# Antibody substitutions against a DUF3791 protein

The target was a bacterial DUF3791 domain-containing protein: MKEALEKKNTNRELEFTIFCIESLAEALHQDGATVYQALSREKNLIQNYIIPEYEVLHTQGKDYIVEELLRVMKDWGISL

The starting antibody Fv, numbered sequentially along each chain: VH: QVQLQESGPGLVKPSQTLSLTCSFSGFSSSSYGVSMGWIRQPSGKGLEWLAYIGARRLIGYNPSLKSRLTISKDTSKNQVSLKITSVTAADTAVYFCARLSDGAFEYWGQGTLVTVSS VL: DIQMTQSTSSLSASVGDRVTITCRASQRIDDKFAWYQQKPGKAVKLLIFYASNLQSGVPSRFSGSGSGTDYTLTISSLQQEDFATYFCQQVSSKVITFGQGTKLEIK

The predicted pose of the binder on its target:
Amino acid sequence: MKEALEKKNTNRELEFTIFCIESLAEALHQDGATVYQALSREKNLIQNYIIPEYEVLHTQGKDYIVEELLRVMKDWGISL
Amino acid sequence: QVQLQESGPGLVKPSQTLSLTCSFSGFSSSSYGVSMGWIRQPSGKGLEWLAYIGARRLIGYNPSLKSRLTISKDTSKNQVSLKITSVTAADTAVYFCARLSDGAFEYWGQGTLVTVSS
Amino acid sequence: DIQMTQSTSSLSASVGDRVTITCRASQRIDDKFAWYQQKPGKAVKLLIFYASNLQSGVPSRFSGSGSGTDYTLTISSLQQEDFATYFCQQVSSKVITFGQGTKLEIK
Repeated sequence: MKEALEKKNTNRELEFTIFCIESLAEALHQDGATVYQALSREKNLIQNYIIPEYEVLHTQGKDYIVEELLRVMKDWGISL
Repeated sequence: QVQLQESGPGLVKPSQTLSLTCSFSGFSSSSYGVSMGWIRQPSGKGLEWLAYIGARRLIGYNPSLKSRLTISKDTSKNQVSLKITSVTAADTAVYFCARLSDGAFEYWGQGTLVTVSS
Repeated sequence: DIQMTQSTSSLSASVGDRVTITCRASQRIDDKFAWYQQKPGKAVKLLIFYASNLQSGVPSRFSGSGSGTDYTLTISSLQQEDFATYFCQQVSSKVITFGQGTKLEIK
């Protein structure tokens, strides 16, 4: 029971991370691989922001999520 | 195992600032991943959401109360706090903290009564 | 802001009855919708999240359904312990809104 719930939550976070990457790629007119690499580099916005903030961030609309992630990228010095 | 406990002043005079603290435990070993919210309920009335705070930087406030609310988190103490400025009798309520997960409040504290009385 | 309306404030029923509680949003919302149970002297309990997902530890006689603006909580065979107040809740655009509550009383 507990292990299945933990795995279900991991799957939801993964699905949300993919949604974030694809939404940013669309907004930036870039391919997903380029966005993924930028978000995975040294500062690792995926592991250090998207995953930890999932519970609040995933409840927002697509436009808000894209704008927020762009702001975090700017604040953290992440560029494509 | 999961525990949430609200702490508040019980009685506050009008125009003062109401300060509430929520202590929580029994989640992951790191409190960085915990998102929390505050909800209140006046006697005999419904639930009113006040604020939430995410694991990193995101904060949401009830728009009708935003100018009076401040939510903050102390991850080293596993505490979330709420301040409400310039209170009136309308702020008399039971105040709950709760863990936000999947767009819902998964675990709630028992609540603490705050009365605003002149 | 989105308003959540529970049109019935109080509802009487007997043990064994099928009970339906409704909640209507003032505009379309997505599936980030929940139902809660509140009893005096007990912590508020999450029943349903994402409109239809049963929270762990909640009896299977509870079910949720709906989309868009109209949502329902159903108790298929009412038990003595189900007499409580039930609240709906949505989250949209960073704002969380509760319905006014429906008190389920023993007939």

Nothing was measured, and all structures and effects on binding are a model's predictions.

## The heavy chain around target E53 and E55

The first design carried heavy G54S, and predicted affinity fell. This CDR-H2 glycine had only grazed target E53 and V56. With serine, the model could not place the antibody reliably, which suggested that the loop needed glycine's small size or backbone freedom.

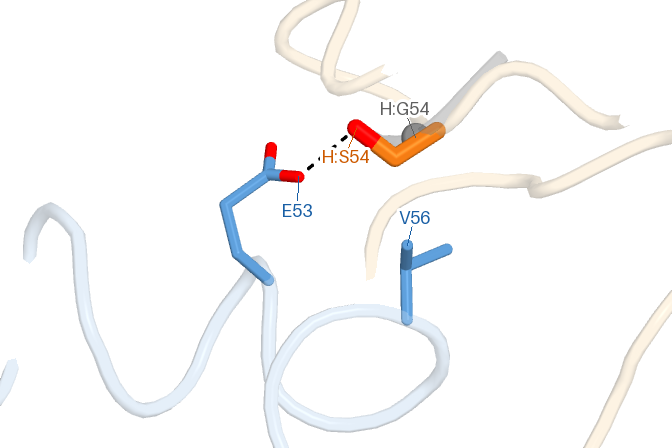
Heavy G54S near target E53 and V56, with the old side chain gray, the new one orange and target residues blue. The close-ups each come from a single predicted structure, whose polar contacts are dashed; a bond that most other predictions lack is treated as absent in the text.

Heavy D102N, in CDR-H3, was computed to be strongly favorable. Both residues hydrogen-bonded to target E55 through the backbone, but aspartate also put a negative charge beside that glutamate. Asparagine, similar in shape but neutral, probably relieved the repulsion. This design became the parent, the background for further substitutions.

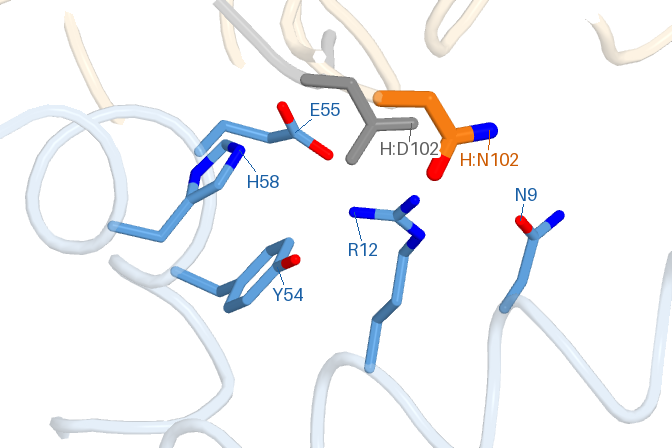
Heavy D102N with target R12, Y54, E55 and H58.

With heavy L100I, the antibody was less likely to bind, by the model. Either side chain made only marginal contact with target E55, while heavy Y32 gained packing against target I51. These contacts did not explain the decline.

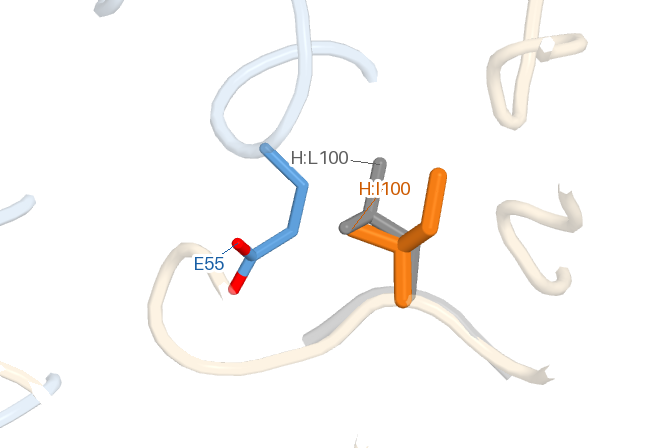
Heavy L100I beside target E55.

## CDR-L3 and CDR-H2

The predicted effect of light K94R was negative. Lysine had rested against target V56 and Q60, with a backbone hydrogen bond to target T59. Arginine retained a backbone bond to T59 and added a hydrogen bond to Q60, but left V56. Light N53 also lost its bond to target K8, and the losses may have outweighed the gain.

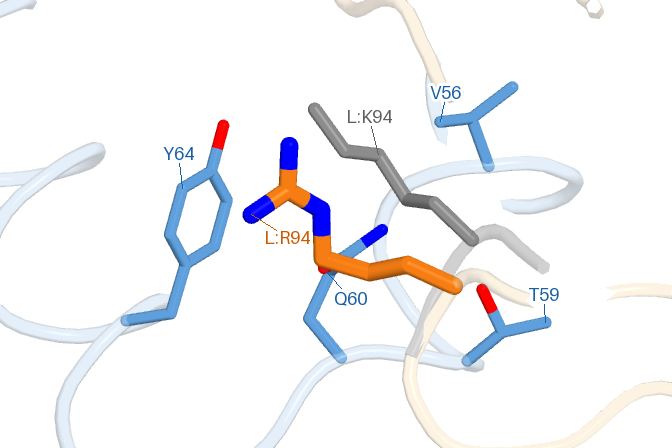
Light K94R with target V56, T59, Q60 and Y64.

Heavy R57S lowered predicted affinity. Arginine had lain against target Y49 and formed salt bridges with target E68 and D75, despite the nearby positive charge of target R71. Serine kept only the backbone hydrogen bond to target E53. The long, positive side chain apparently earned more than any repulsion cost.

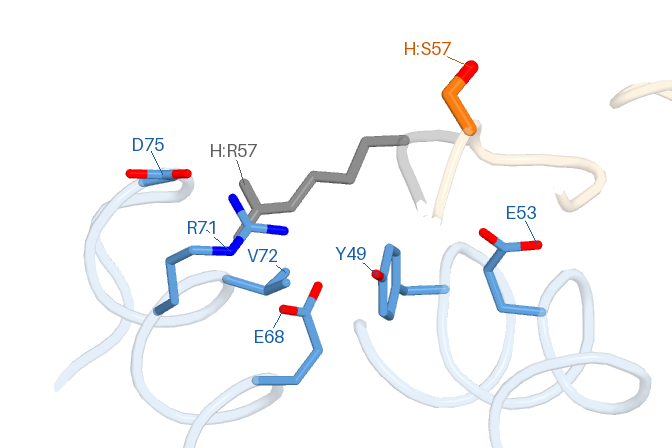
Heavy R57S among target Y49, E53, E68, R71 and D75.

Heavy G54N was computed to be strongly unfavorable. Glycine's faint contact with target E53 and V56 gave way to a complex that could not be modelled with confidence. As with serine, crowding or backbone strain was a plausible cause.

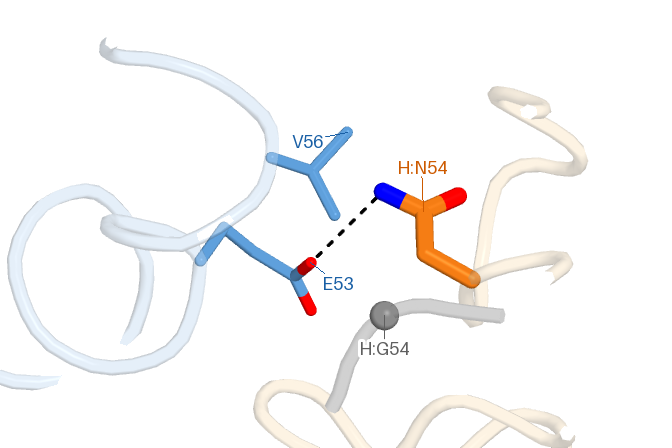
Heavy G54N near target E53 and V56.

With heavy L58N, predicted affinity fell steeply. Leucine had nestled among target E53, V56, L57 and E68, its backbone bonded to E53. The asparagine design had no dependable binding geometry, perhaps because a polar amide was a poor replacement in this largely nonpolar packing.

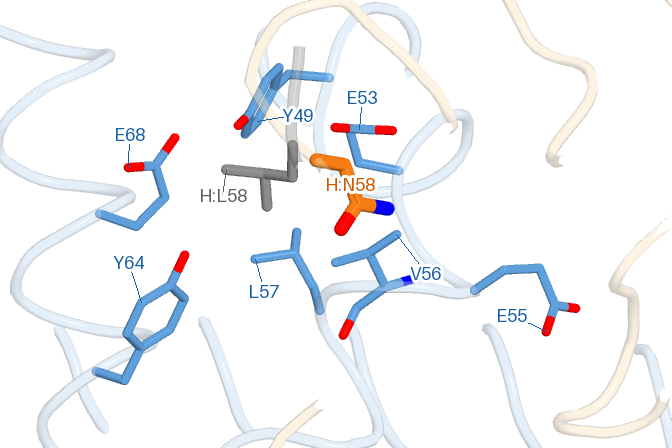
Heavy L58N laid onto the parent's pose, with target E53, V56, L57 and E68.

## The light-chain loops

Light N53Y, in CDR-L2, had a negative predicted effect. Tyrosine, like asparagine, sat against target L5 and K8 and hydrogen-bonded to K8. The larger ring found no new partner, and the contacts left the drop unexplained.

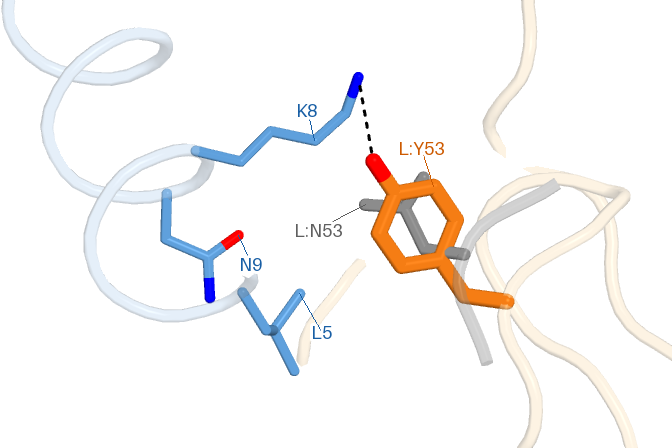
Light N53Y with target L5, K8 and N9.

Light K32Y left predicted affinity about level. Lysine had leaned on target H58, whereas tyrosine contacted both H58 and T59 and hydrogen-bonded to the H58 backbone. Elsewhere, heavy Y32 gained contacts with target Q47 and I51, but light N53 and S93 lost their respective bonds to target K8 and T59. These changes may have cancelled out, and the parent was retained.

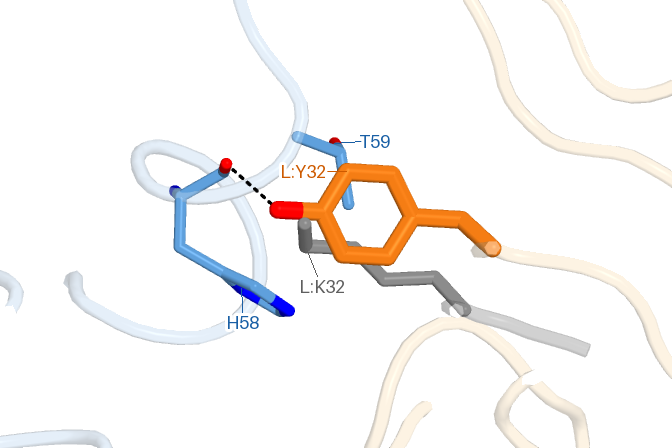
Light K32Y beside target H58 and T59.

Light S93G made the antibody much more likely to bind, by the model. Glycine preserved serine's backbone-to-backbone hydrogen bond with target T59 and made further bonds from its backbone to target T59 and Q60. Heavy S35 also came against target E55, while light K94 stopped packing against Q60. Glycine's flexibility probably let CDR-L3 align its backbone better. This design became the parent.

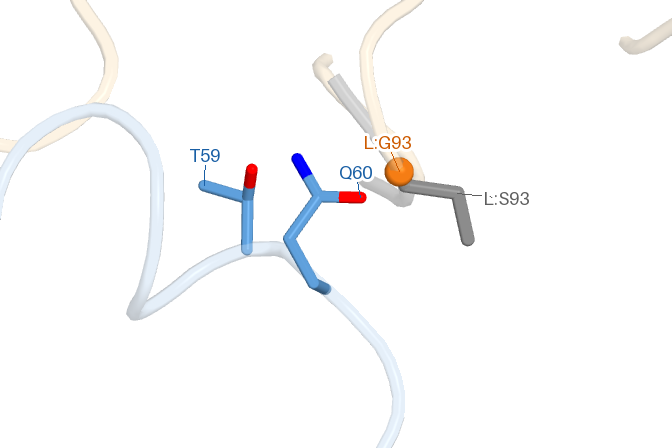
Light S93G with target T59 and Q60.

## The heavy-chain loops

Heavy N102D restored the starting aspartate, and predicted affinity fell sharply. The backbone bond to target E55 persisted, but the negative charges were neighbors again. Heavy Y32 gained a bond to target Q47, and light K32 no longer sat near the like charge of target R12, yet neither compensated. The reversal supported repulsion from E55 as the explanation.

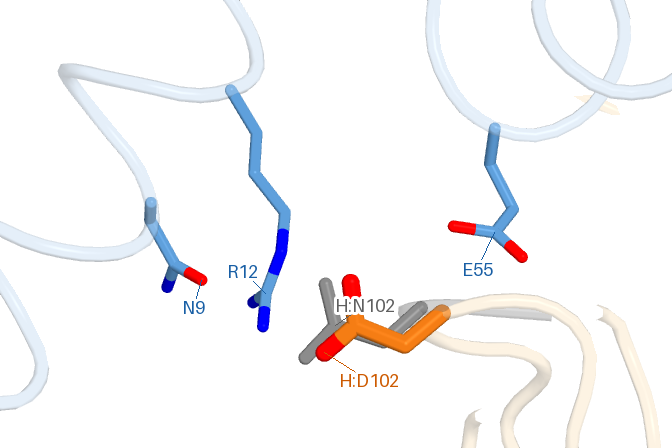
Heavy N102D with target N9, R12 and E55.

For heavy G54H, the predicted effect was strongly negative. A bulky ring replaced the glycine that had skimmed target E53 and V56, and the model settled on no convincing complex. Serine, asparagine and histidine all fared worse than glycine, the larger two especially, consistent with a shortage of room.

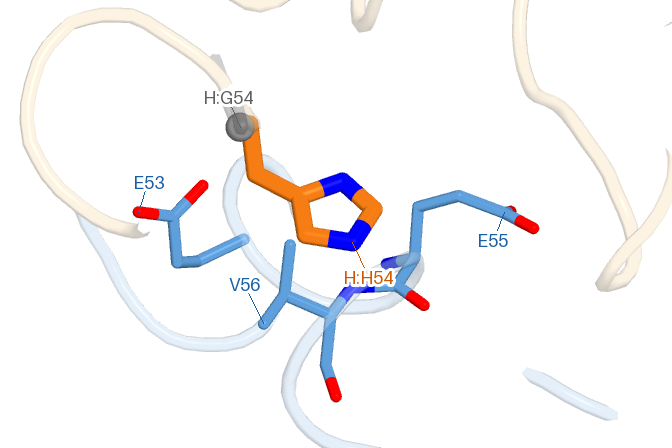
Heavy G54H laid onto the parent's pose, near target E53, E55 and V56.

Heavy L58I was computed to be roughly neutral. Isoleucine reproduced leucine's backbone bond to target E53 and its packing with target E53, V56, L57 and E68, although heavy S35 and L100 eased away from target E55. Set beside the asparagine result, this suggested that hydrophobic bulk mattered more than exact branching. The parent kept leucine.

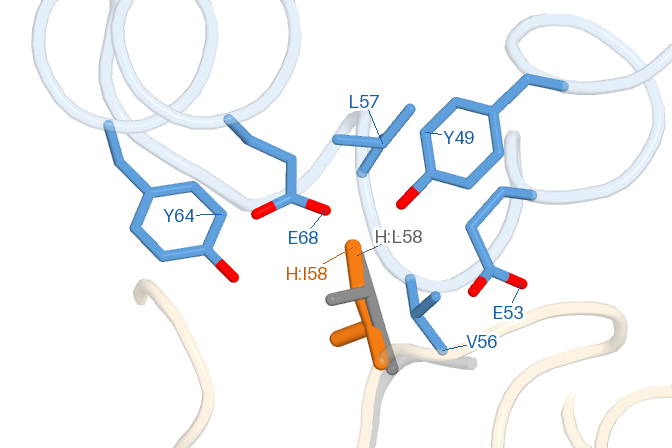
Heavy L58I among target E53, V56, L57 and E68.

Heavy L100I, now made on the parent containing light G93, again reduced predicted affinity. Here leucine packed against target E55, whereas isoleucine scarcely reached it, and heavy S35 lost its packing there too. Since isoleucine was unfavorable even where leucine had hardly touched E55, branching near the backbone may have disturbed the loop itself.

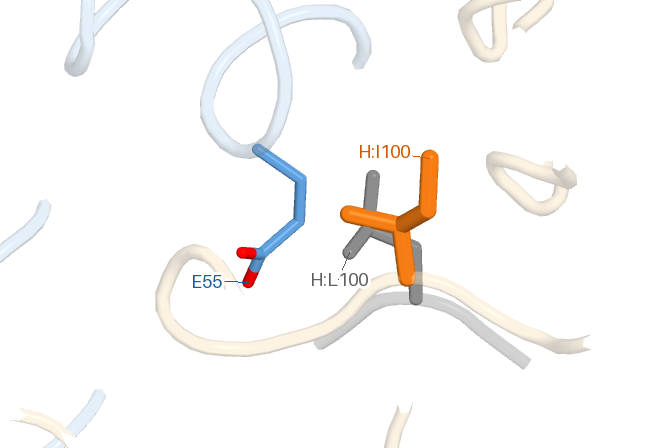
Heavy L100I next to target E55.

Heavy Y32F, in CDR-H1, had little predicted effect and was not kept. Tyrosine had contacted target I51 and P52, while phenylalanine contacted target N48 and P52. Either ring could rest on the proline, so the hydroxyl seemed dispensable.

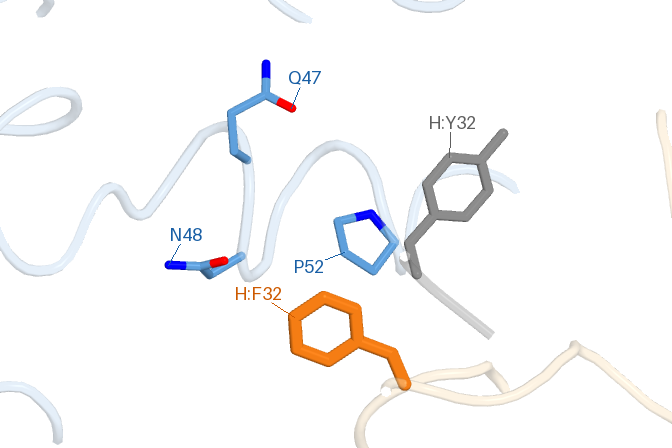
Heavy Y32F with target Q47, N48 and P52, the parent laid onto the new pose.

## CDR-L3 at target Q60

Light K94T raised predicted affinity. In this parent, lysine packed against and hydrogen-bonded to target Y64. Threonine gave that up and bonded to target Q60 through both backbone and side chain. Arginine had also bonded to Q60, without benefit in an earlier parent, so threonine's compact shape may have mattered too. The substitution was kept.

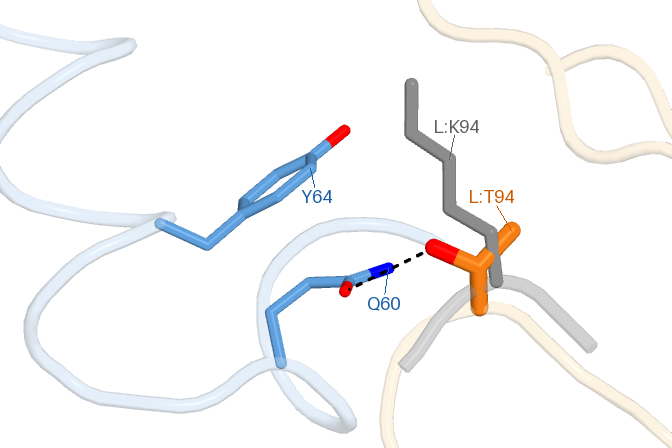
Light K94T with target Q60 and Y64.

## The whole interface

The best design combined heavy D102N, light S93G and light K94T. By the model, it was far more likely to bind than the start, and its interface was predicted with confidence.

Its sequence: VH: QVQLQESGPGLVKPSQTLSLTCSFSGFSSSSYGVSMGWIRQPSGKGLEWLAYIGARRLIGYNPSLKSRLTISKDTSKNQVSLKITSVTAADTAVYFCARLSNGAFEYWGQGTLVTVSS VL: DIQMTQSTSSLSASVGDRVTITCRASQRIDDKFAWYQQKPGKAVKLLIFYASNLQSGVPSRFSGSGSGTDYTLTISSLQQEDFATYFCQQVSGTVITFGQGTKLEIK

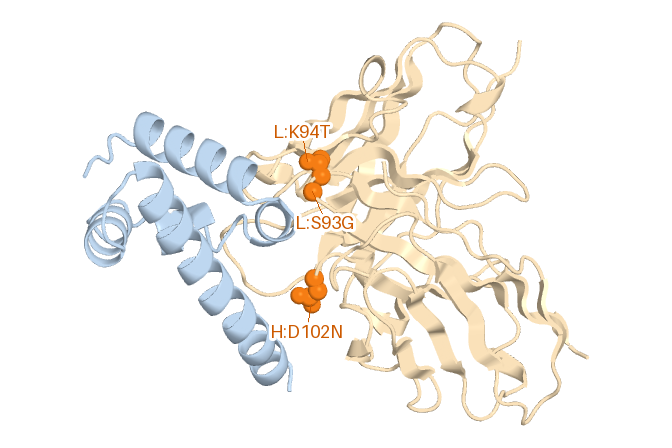
The final complex, with the target pale blue, the antibody pale orange and side chains that differ from the start as orange spheres.

In the heavy chain, the predictions favored a CDR-H2 whose backbone, from A55 to L58, hydrogen-bonded to target E53. That loop did best with glycine at 54, arginine at 57 reaching target E68 and D75, and leucine or isoleucine at 58 against target V56 and L57. Near target E55, they favored neutral asparagine at heavy 102 and leucine at heavy 100. Either tyrosine or phenylalanine served at heavy 32.

In the light chain, they favored glycine at 93 and the small, polar threonine at 94, bonding to target T59 and Q60. Light Y50 and D31 also engaged target R12, though neither was varied.

The predictions argued against a side chain at heavy 54, a small polar residue at heavy 57 or 58, isoleucine at heavy 100, tyrosine at light 53, arginine at light 94 and a negative charge beside target E55.